Side-chain substitutions in a minibinder against an Acidobacteriota ester cyclase

The binder covers a surface of an ester cyclase from unclassified Acidobacteriota that comprises a largely hydrophobic helix near the C-terminus, an arginine-bearing strand after it, and neighbouring loops. All structures and binding outcomes here are computational estimates, and none has been measured.

Target sequence, possibly a single domain: MTRAELQAVTDRLIEATNRHDPKALTALYAADATVDSPMFATLHGRAAIEDSFRNFFKIFPDVVITIEDVLIDPPGMAVTTRNTATQQGELFGLPPTQRHVEFVVTRIVTCADGLIASERRIYDFTGLLVQLGVLRARPAKPA

Starting binder, 72 residues: GKKFKYRVFKILKKLLKKIFKKYKSSGGSKDKKSKEFKKKLKFFFNIAKNVFRFSKLNPDEEIELVDLLKKN

Here is the predicted structure of the unmutated complex.
């Protein structure tokens, strides 16, 4: 794939994410694509990937992502976005908290035949869980 | 320390018990219920891994799992 084609995949990913469109997002992936993420673990194939997008948008129906960096080295790219959202849905059985979150995600993406073949999402999952109120952090007491 | 790890484990057990009870009582197909329950288990195992790893790597901070179901 060319640099221009990878940039187009990036643009479509951002647009579809901000429209909260799981089918449009899933169409960017190969039938046997893999996605690794802290929240959803390892996903194989379009059915699992689409389900994860539907789940994500149920949890965060107001999510907005903004590009911060894009590095393209065909057939791969690194796309860094800033995500803002509010937890309005259930988080894997935990009640909605209406907490606002902001976190930066880097996606390491490899494409084949115009589609995403593999994607690895990297972000501070512990920090996200603290913002969501699932975890609480405080200084350890002196010995 | 040791008390911190037991508190995290205790809360995790409580949350998983409540989620398991919901799974047993929920409607829908057996296959769909099992897949949804497995996703929840994977999510909570990932949380536990992160908490224990964070505590090992960050001795000056304490991370605890909040019992978000306690309000009931």
């Amino acid at each position: 794939m060319t640099r221009a084609e990878l940039q187009a995949v990036t643009d479509r990913l951002i647009e579809a994410t901000n429209r909260h469109d799981p089918k449009a997002l899933t169409a960017l992936y190969a039938a046997d694509a893999t996605v690794d993420s802290p929240m959803f673990a390892t996903l194989h194939g379009r059915a699992a990937i689409e389900d994860s997008f539907r789940n994500f948008f149920k949890i965060f129906p107001d999510v907005v992502i903004t590009i911060e960096d894009v590095l393209i080295d065909p057939p791969g790219m690194a796309v860094t976005t800033r995500n803002t959202a509010t937890q309005q849905g259930e988080l894997f059985g935990l009640p909605p908290t209406q907490r606002h979150v902001e976190f930066v995600v880097t996606r390491i993406v490899t494409c084949a035949d115009g589609l995403i073949a593999s994607e690895r999402r990297i972000y501070d999952f512990t920090g996200l869980l603290v913002q969501l109120g699932v975890l609480r952090a405080r200084p350890a007491k002196p010995a | 320390g040791k008390k911190f790890k037991y508190r995290v484990f205790k809360i995790l057990k409580k949350l998983l018990k409540k989620i398991f009870k919901k799974y047993k009582s929920s409607g829908g197909s057996k296959d769909k219920k099992s897949k949804e329950f497995k996703k929840k288990l994977k999510f909570f195992f990932n949380i536990a891994k992160n908490v224990f790893r964070f505590s090992k790597l960050n001795p000056d901070e304490e991370i605890e799992l909040v019992d978000l179901l306690k309000k009931n």

The binder's second helix lies against target F92, L94, F125 and L129, while its strand pairs with target R136 and R138. Each round modifies the incumbent, the best design so far, and is compared with it. Substitutions are always in the binder.

(1) If we introduce F43Y + F44Y, predicted binding is far looser, and the incumbent stays. In the second helix, F43 rests against target L91, F92 and F125, and F44 against L94. The variant cannot be placed reliably. Burying hydroxyl groups in this nonpolar patch may be costly, although neither substitution is tested alone.

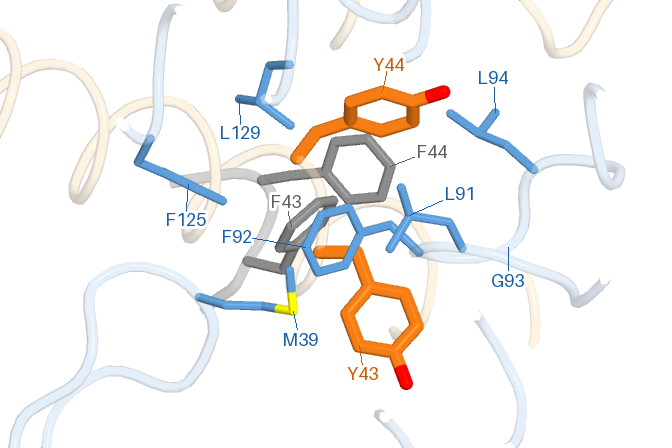
F43Y + F44Y near target L91, F92, L94 and F125, with old side chains gray, new ones orange and target residues blue. Each close-up shows one of several predicted models, with close polar atoms joined by dashes; the text counts only contacts that most of the models share.

(2) In the K40N + E61I variant, predicted recognition of the target is better, and it becomes the incumbent. Helix position 40 keeps its contact with target F92, and strand position 61 remains peripheral. Elsewhere, binder K22 gains a salt bridge to target E90, N50 meets F125, and E36 no longer lies near the like-charged D51. These indirect changes may explain the gain.

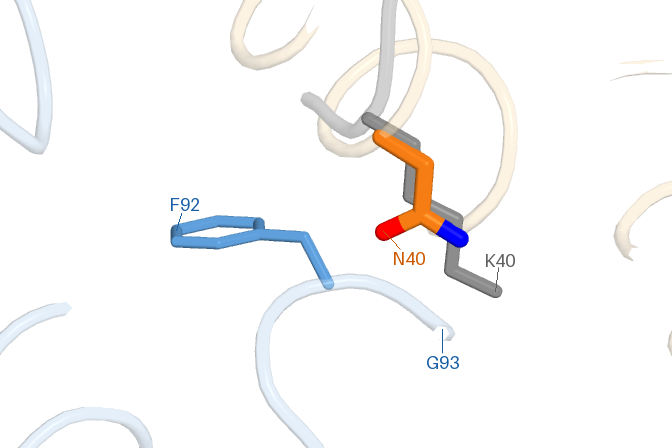
K40N beside target F92 and G93.

(3) For F43H, the prediction is greatly reduced binding, and it is discarded. Histidine retains target F92 and reaches F40 but gives up L91 and F125, while binder N50 loses its hydrogen bond to T126. In this background, the smaller, more polar ring seems to fill the site less well.

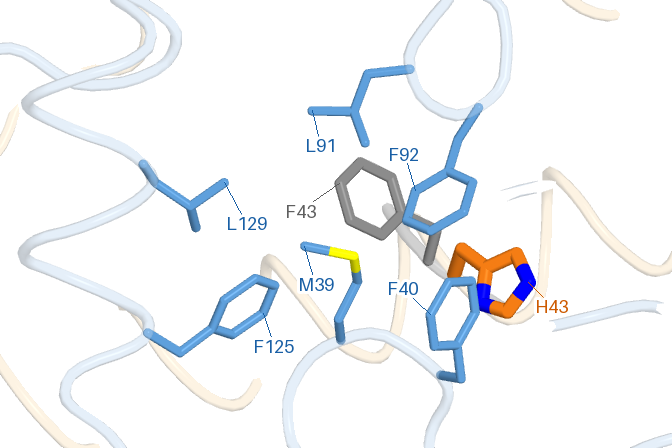
F43H among target F40, L91, F92 and F125.

(4) With P59M + I63V + E64R + L65K, we expect much looser binding and retain the incumbent. In the binder strand, I63 and L65 contact target L135, and E64 forms salt bridges with R136 and R138; P59 only grazes A140. No dependable complex emerges. Facing arginines with another arginine is a plausible cause, but the other substitutions may contribute.

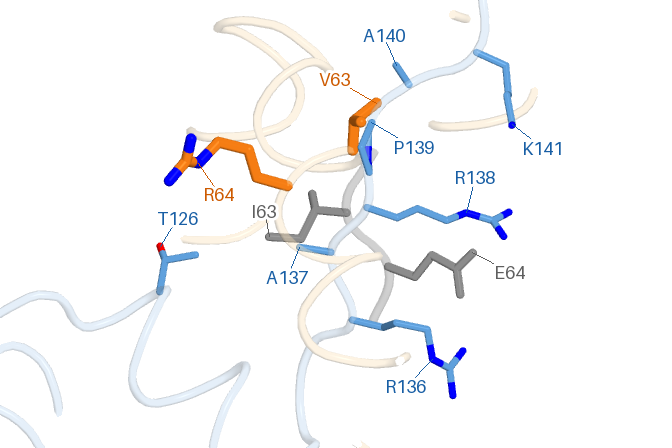
E64R and I63V, laid onto the earlier design's pose, near target T126, R136, A137 and R138.

(5) In the I61F variant, modelled recognition is poorer, so isoleucine stays. I61 only brushes target A137, R138 and A140, whereas phenylalanine settles against P139. The contacts do not explain why this added packing accompanies a loss.

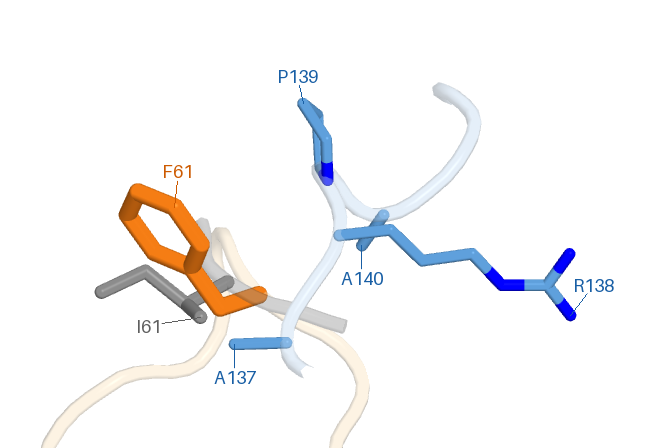
I61F alongside target A137, R138, P139 and A140.

(6) L68V leaves predicted binding about the same and is not adopted. The shorter loop residue keeps target L94 but releases G133 and V134, and binder N46 loses its hydrogen bond to the P38 backbone. These contacts appear dispensable here.

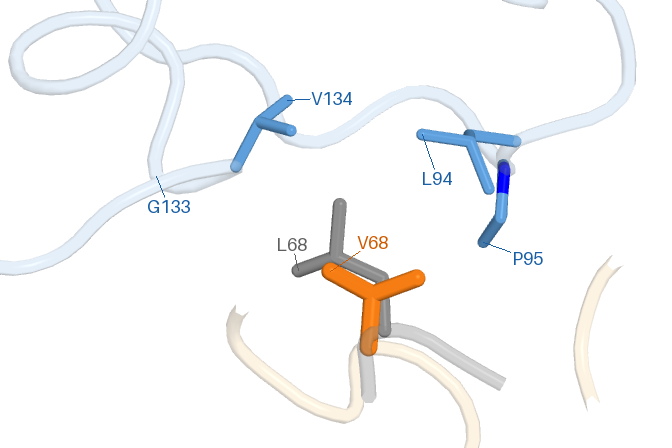
L68V near target L94, G133 and V134.

(7) If we introduce I19W + K22E + I63M, computed binding is far looser, and the set is dropped. In the incumbent, first-helix residues I19 and K22 meet target G93 and E90, respectively, and I63 meets L135. The variant's position is unresolved. K22E could turn a salt bridge into repulsion, and tryptophan could crowd the target loop.

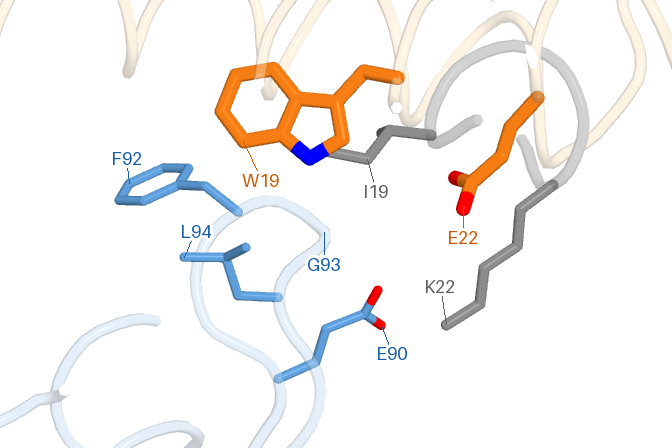
I19W and K22E facing target E90, F92, G93 and L94.

(8) In the V51A + D60N + E62R + L68Y variant, predicted recognition is poorer, and the incumbent stands. Alanine in the second helix loses target L135, and R62 replaces a salt bridge to R138 with a like-charge approach. Positions 60 and 62 keep their backbone hydrogen bonds. Y68 trades target V134 for P95 and T97, which apparently does not compensate.

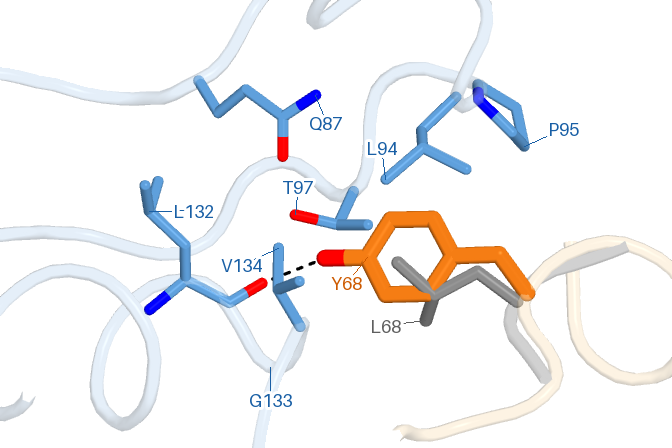
L68Y near target L94, P95, T97 and G133.

(9) V66D is predicted to enhance binding and is carried forward. Aspartate, just past the binder strand, preserves the backbone hydrogen bond to target V134, and its contacts shift from R136 toward G133. Neighbouring binder D67 gains a salt bridge to R136, and I47 and L69 gain nonpolar contacts as L65 and L68 lose some. The benefit may come from a resettled loop and added negative charge near the arginines.

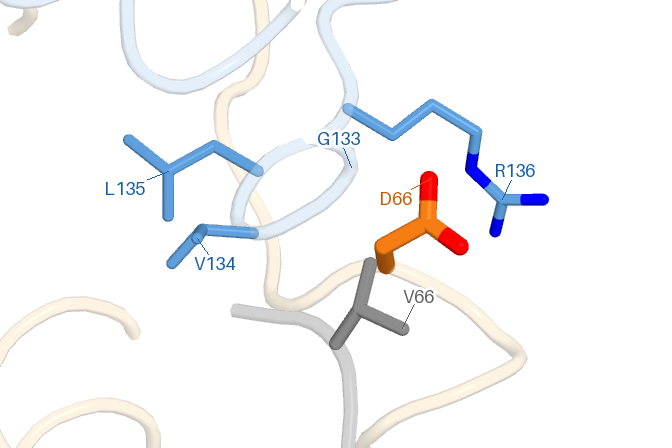
V66D beside target G133, V134, L135 and R136.

(10) With N46Y + P59M + I61A + L65E, we expect much looser binding, and none is kept. Binder N46, in the second helix, hydrogen-bonds to the target P38 backbone, while the other three positions make only glancing contact. The variant finds no reliable placement. Tyrosine may be too bulky beside P38, but its effect is not isolated.

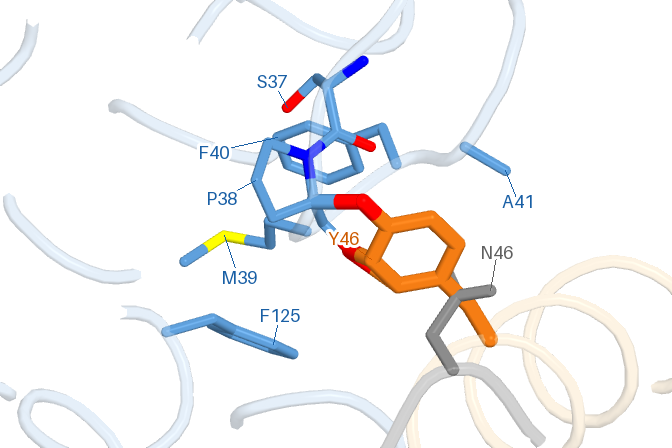
N46Y near target P38, M39, F40 and F125.

(11) In the N40Y + L65F variant, modelled recognition is far poorer, and the incumbent remains. Y40 adds target G93 to its F92 contact, and F65 rests on V134 and L135, which leucine only skims. However, binder I63 loses A137 and D66 loses its packing against V134. The larger rings may disturb the strand's fit, though the contacts hardly account for so large a decline.

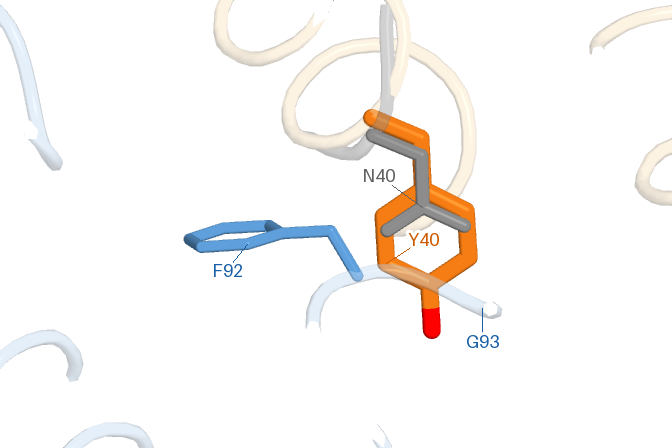
N40Y beside target F92 and G93.

(12) For F43H, now in the D66 background, the prediction is again greatly reduced binding, and it is set aside. Phenylalanine here contacts target M39, L91, F92 and F125, whereas the histidine variant has no trustworthy arrangement. This incumbent, too, seems to rely on the nonpolar ring.

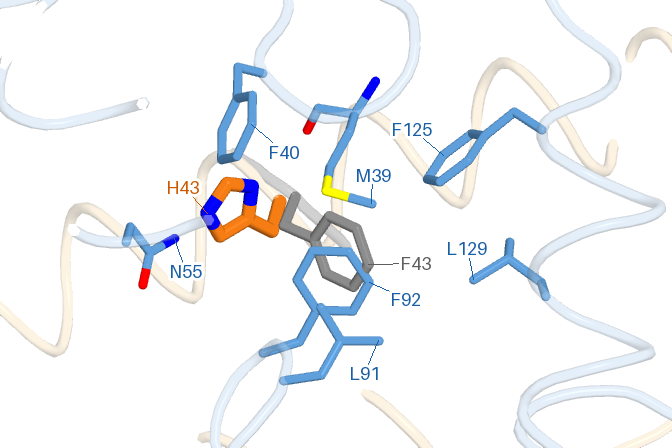
F43H among target M39, L91, F92 and F125.

(13) If we introduce F43D + F44Q + N46H, predicted binding is far looser, and the incumbent holds. The set removes both phenylalanines facing target F92 and L94, along with the asparagine bonded to P38. The binding mode becomes uncertain, plausibly because charged and polar groups now face a hydrophobic surface.

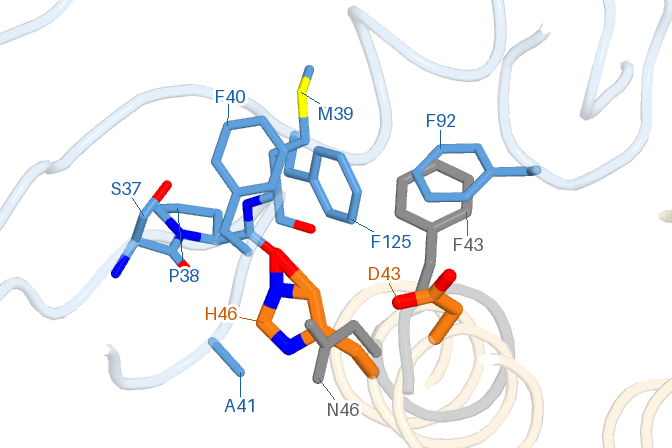
N46H and F43D near target P38, M39, F92 and F125.

(14) In the K18Y + D60K + L69I variant, computed recognition is better, making it the incumbent. K18, in the first helix, scarcely reaches target L94; tyrosine lies against it and hydrogen-bonds to the G93 backbone. Loop position 60 keeps its backbone bond to A140 despite the charge reversal, and I69 keeps L94 but loses V134. Y18 is a likely contributor, though it is not tested alone.

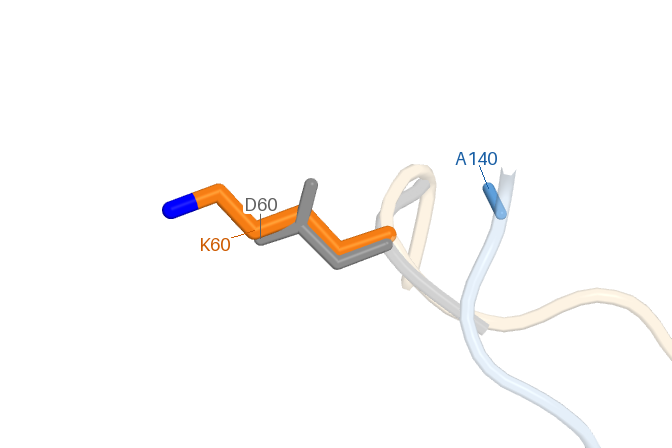
D60K beside target A140.

(15) I19L + K39I + F43H + K70I is predicted to enhance binding, and all four are carried forward. H43 contacts target F40 and F92, as in round 3. L19 and I39 have no lasting target contact, so the salt bridge from position 39 to D51 disappears, while K70I removes a positive charge near R136. Binder L15 gains L94, F44 gains F92, and N46 bonds to the M39 backbone, although N50 loses a hydrogen bond to T126 and V51 loses L135. Charge relief and repacking may offset the histidine, which is unfavorable alone in both earlier backgrounds.

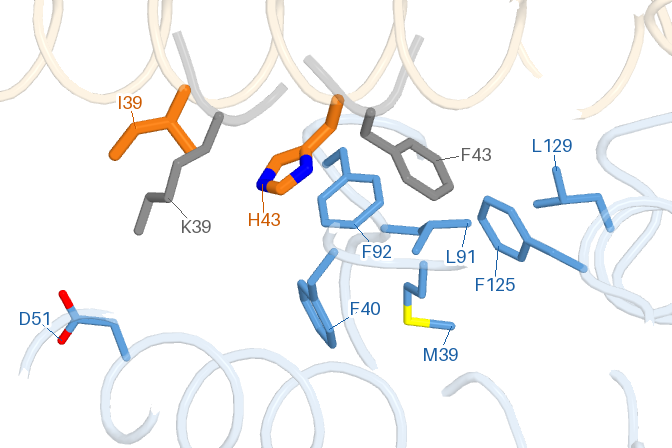
F43H and K39I near target F40, D51, F92 and F125.

(16) With K13T + D31K + L57T, we expect steady binding, and the incumbent is retained. None of these helical positions holds a stable target contact before or after substitution, which fits the neutral result.

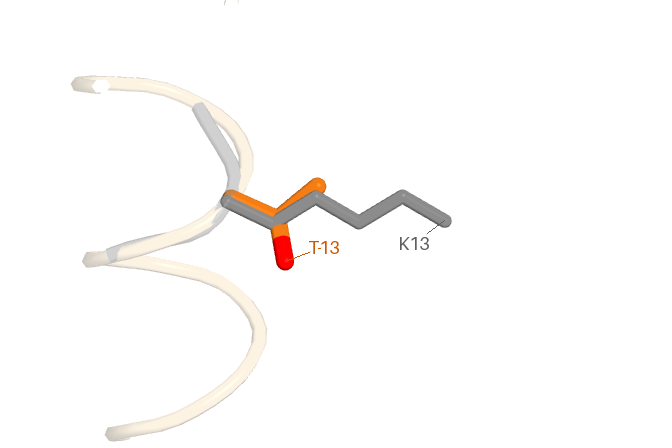
K13T, with no target residue close enough to be drawn.

The best design is that of round 15, predicted to bind far better than the start through a confidently modelled interface. It carries K18Y + I19L + K39I + K40N + F43H + D60K + E61I + V66D + L69I + K70I.

Final sequence: GKKFKYRVFKILKKLLKYLFKKYKSSGGSKDKKSKEFKINLKHFFNIAKNVFRFSKLNPKIEIELDDLIIKN

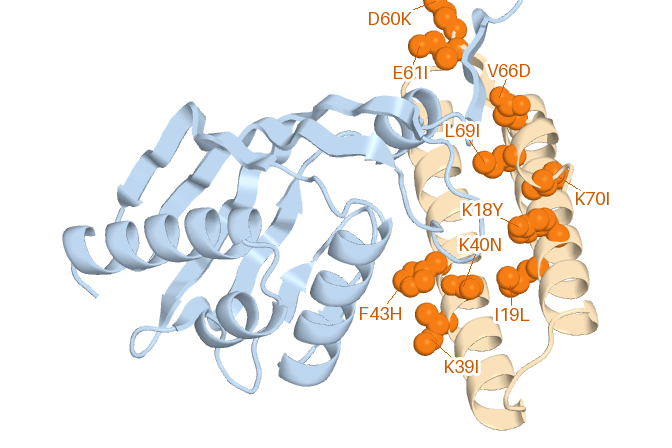
The final complex, with the target pale blue, the binder pale orange and side chains that differ from the start as orange spheres.

The predictions favor a binder that covers the target's hydrophobic patch and pairs with its strand. Nonpolar side chains at binder L15, F44, I47, F54 and I63 cover target F92, L94, F125, T126, L129 and L135. Around them, Y18 and N46 offer hydrogen bonds to the target backbone, and K22 complements E90. Phenylalanine is the safer choice at position 43, since histidine succeeds only alongside other substitutions. Binder positions 60, 62, 64 and 66 supply backbone hydrogen bonds, with acidic side chains preferred at the last three, near target R136 and R138.

The predictions disfavor phenylalanine at 61 and, on the evidence of combined substitutions only, arginine at 62 or 64, glutamate at 22, polar replacements of both 43 and 44, and bulky rings at 40, 46 and 65.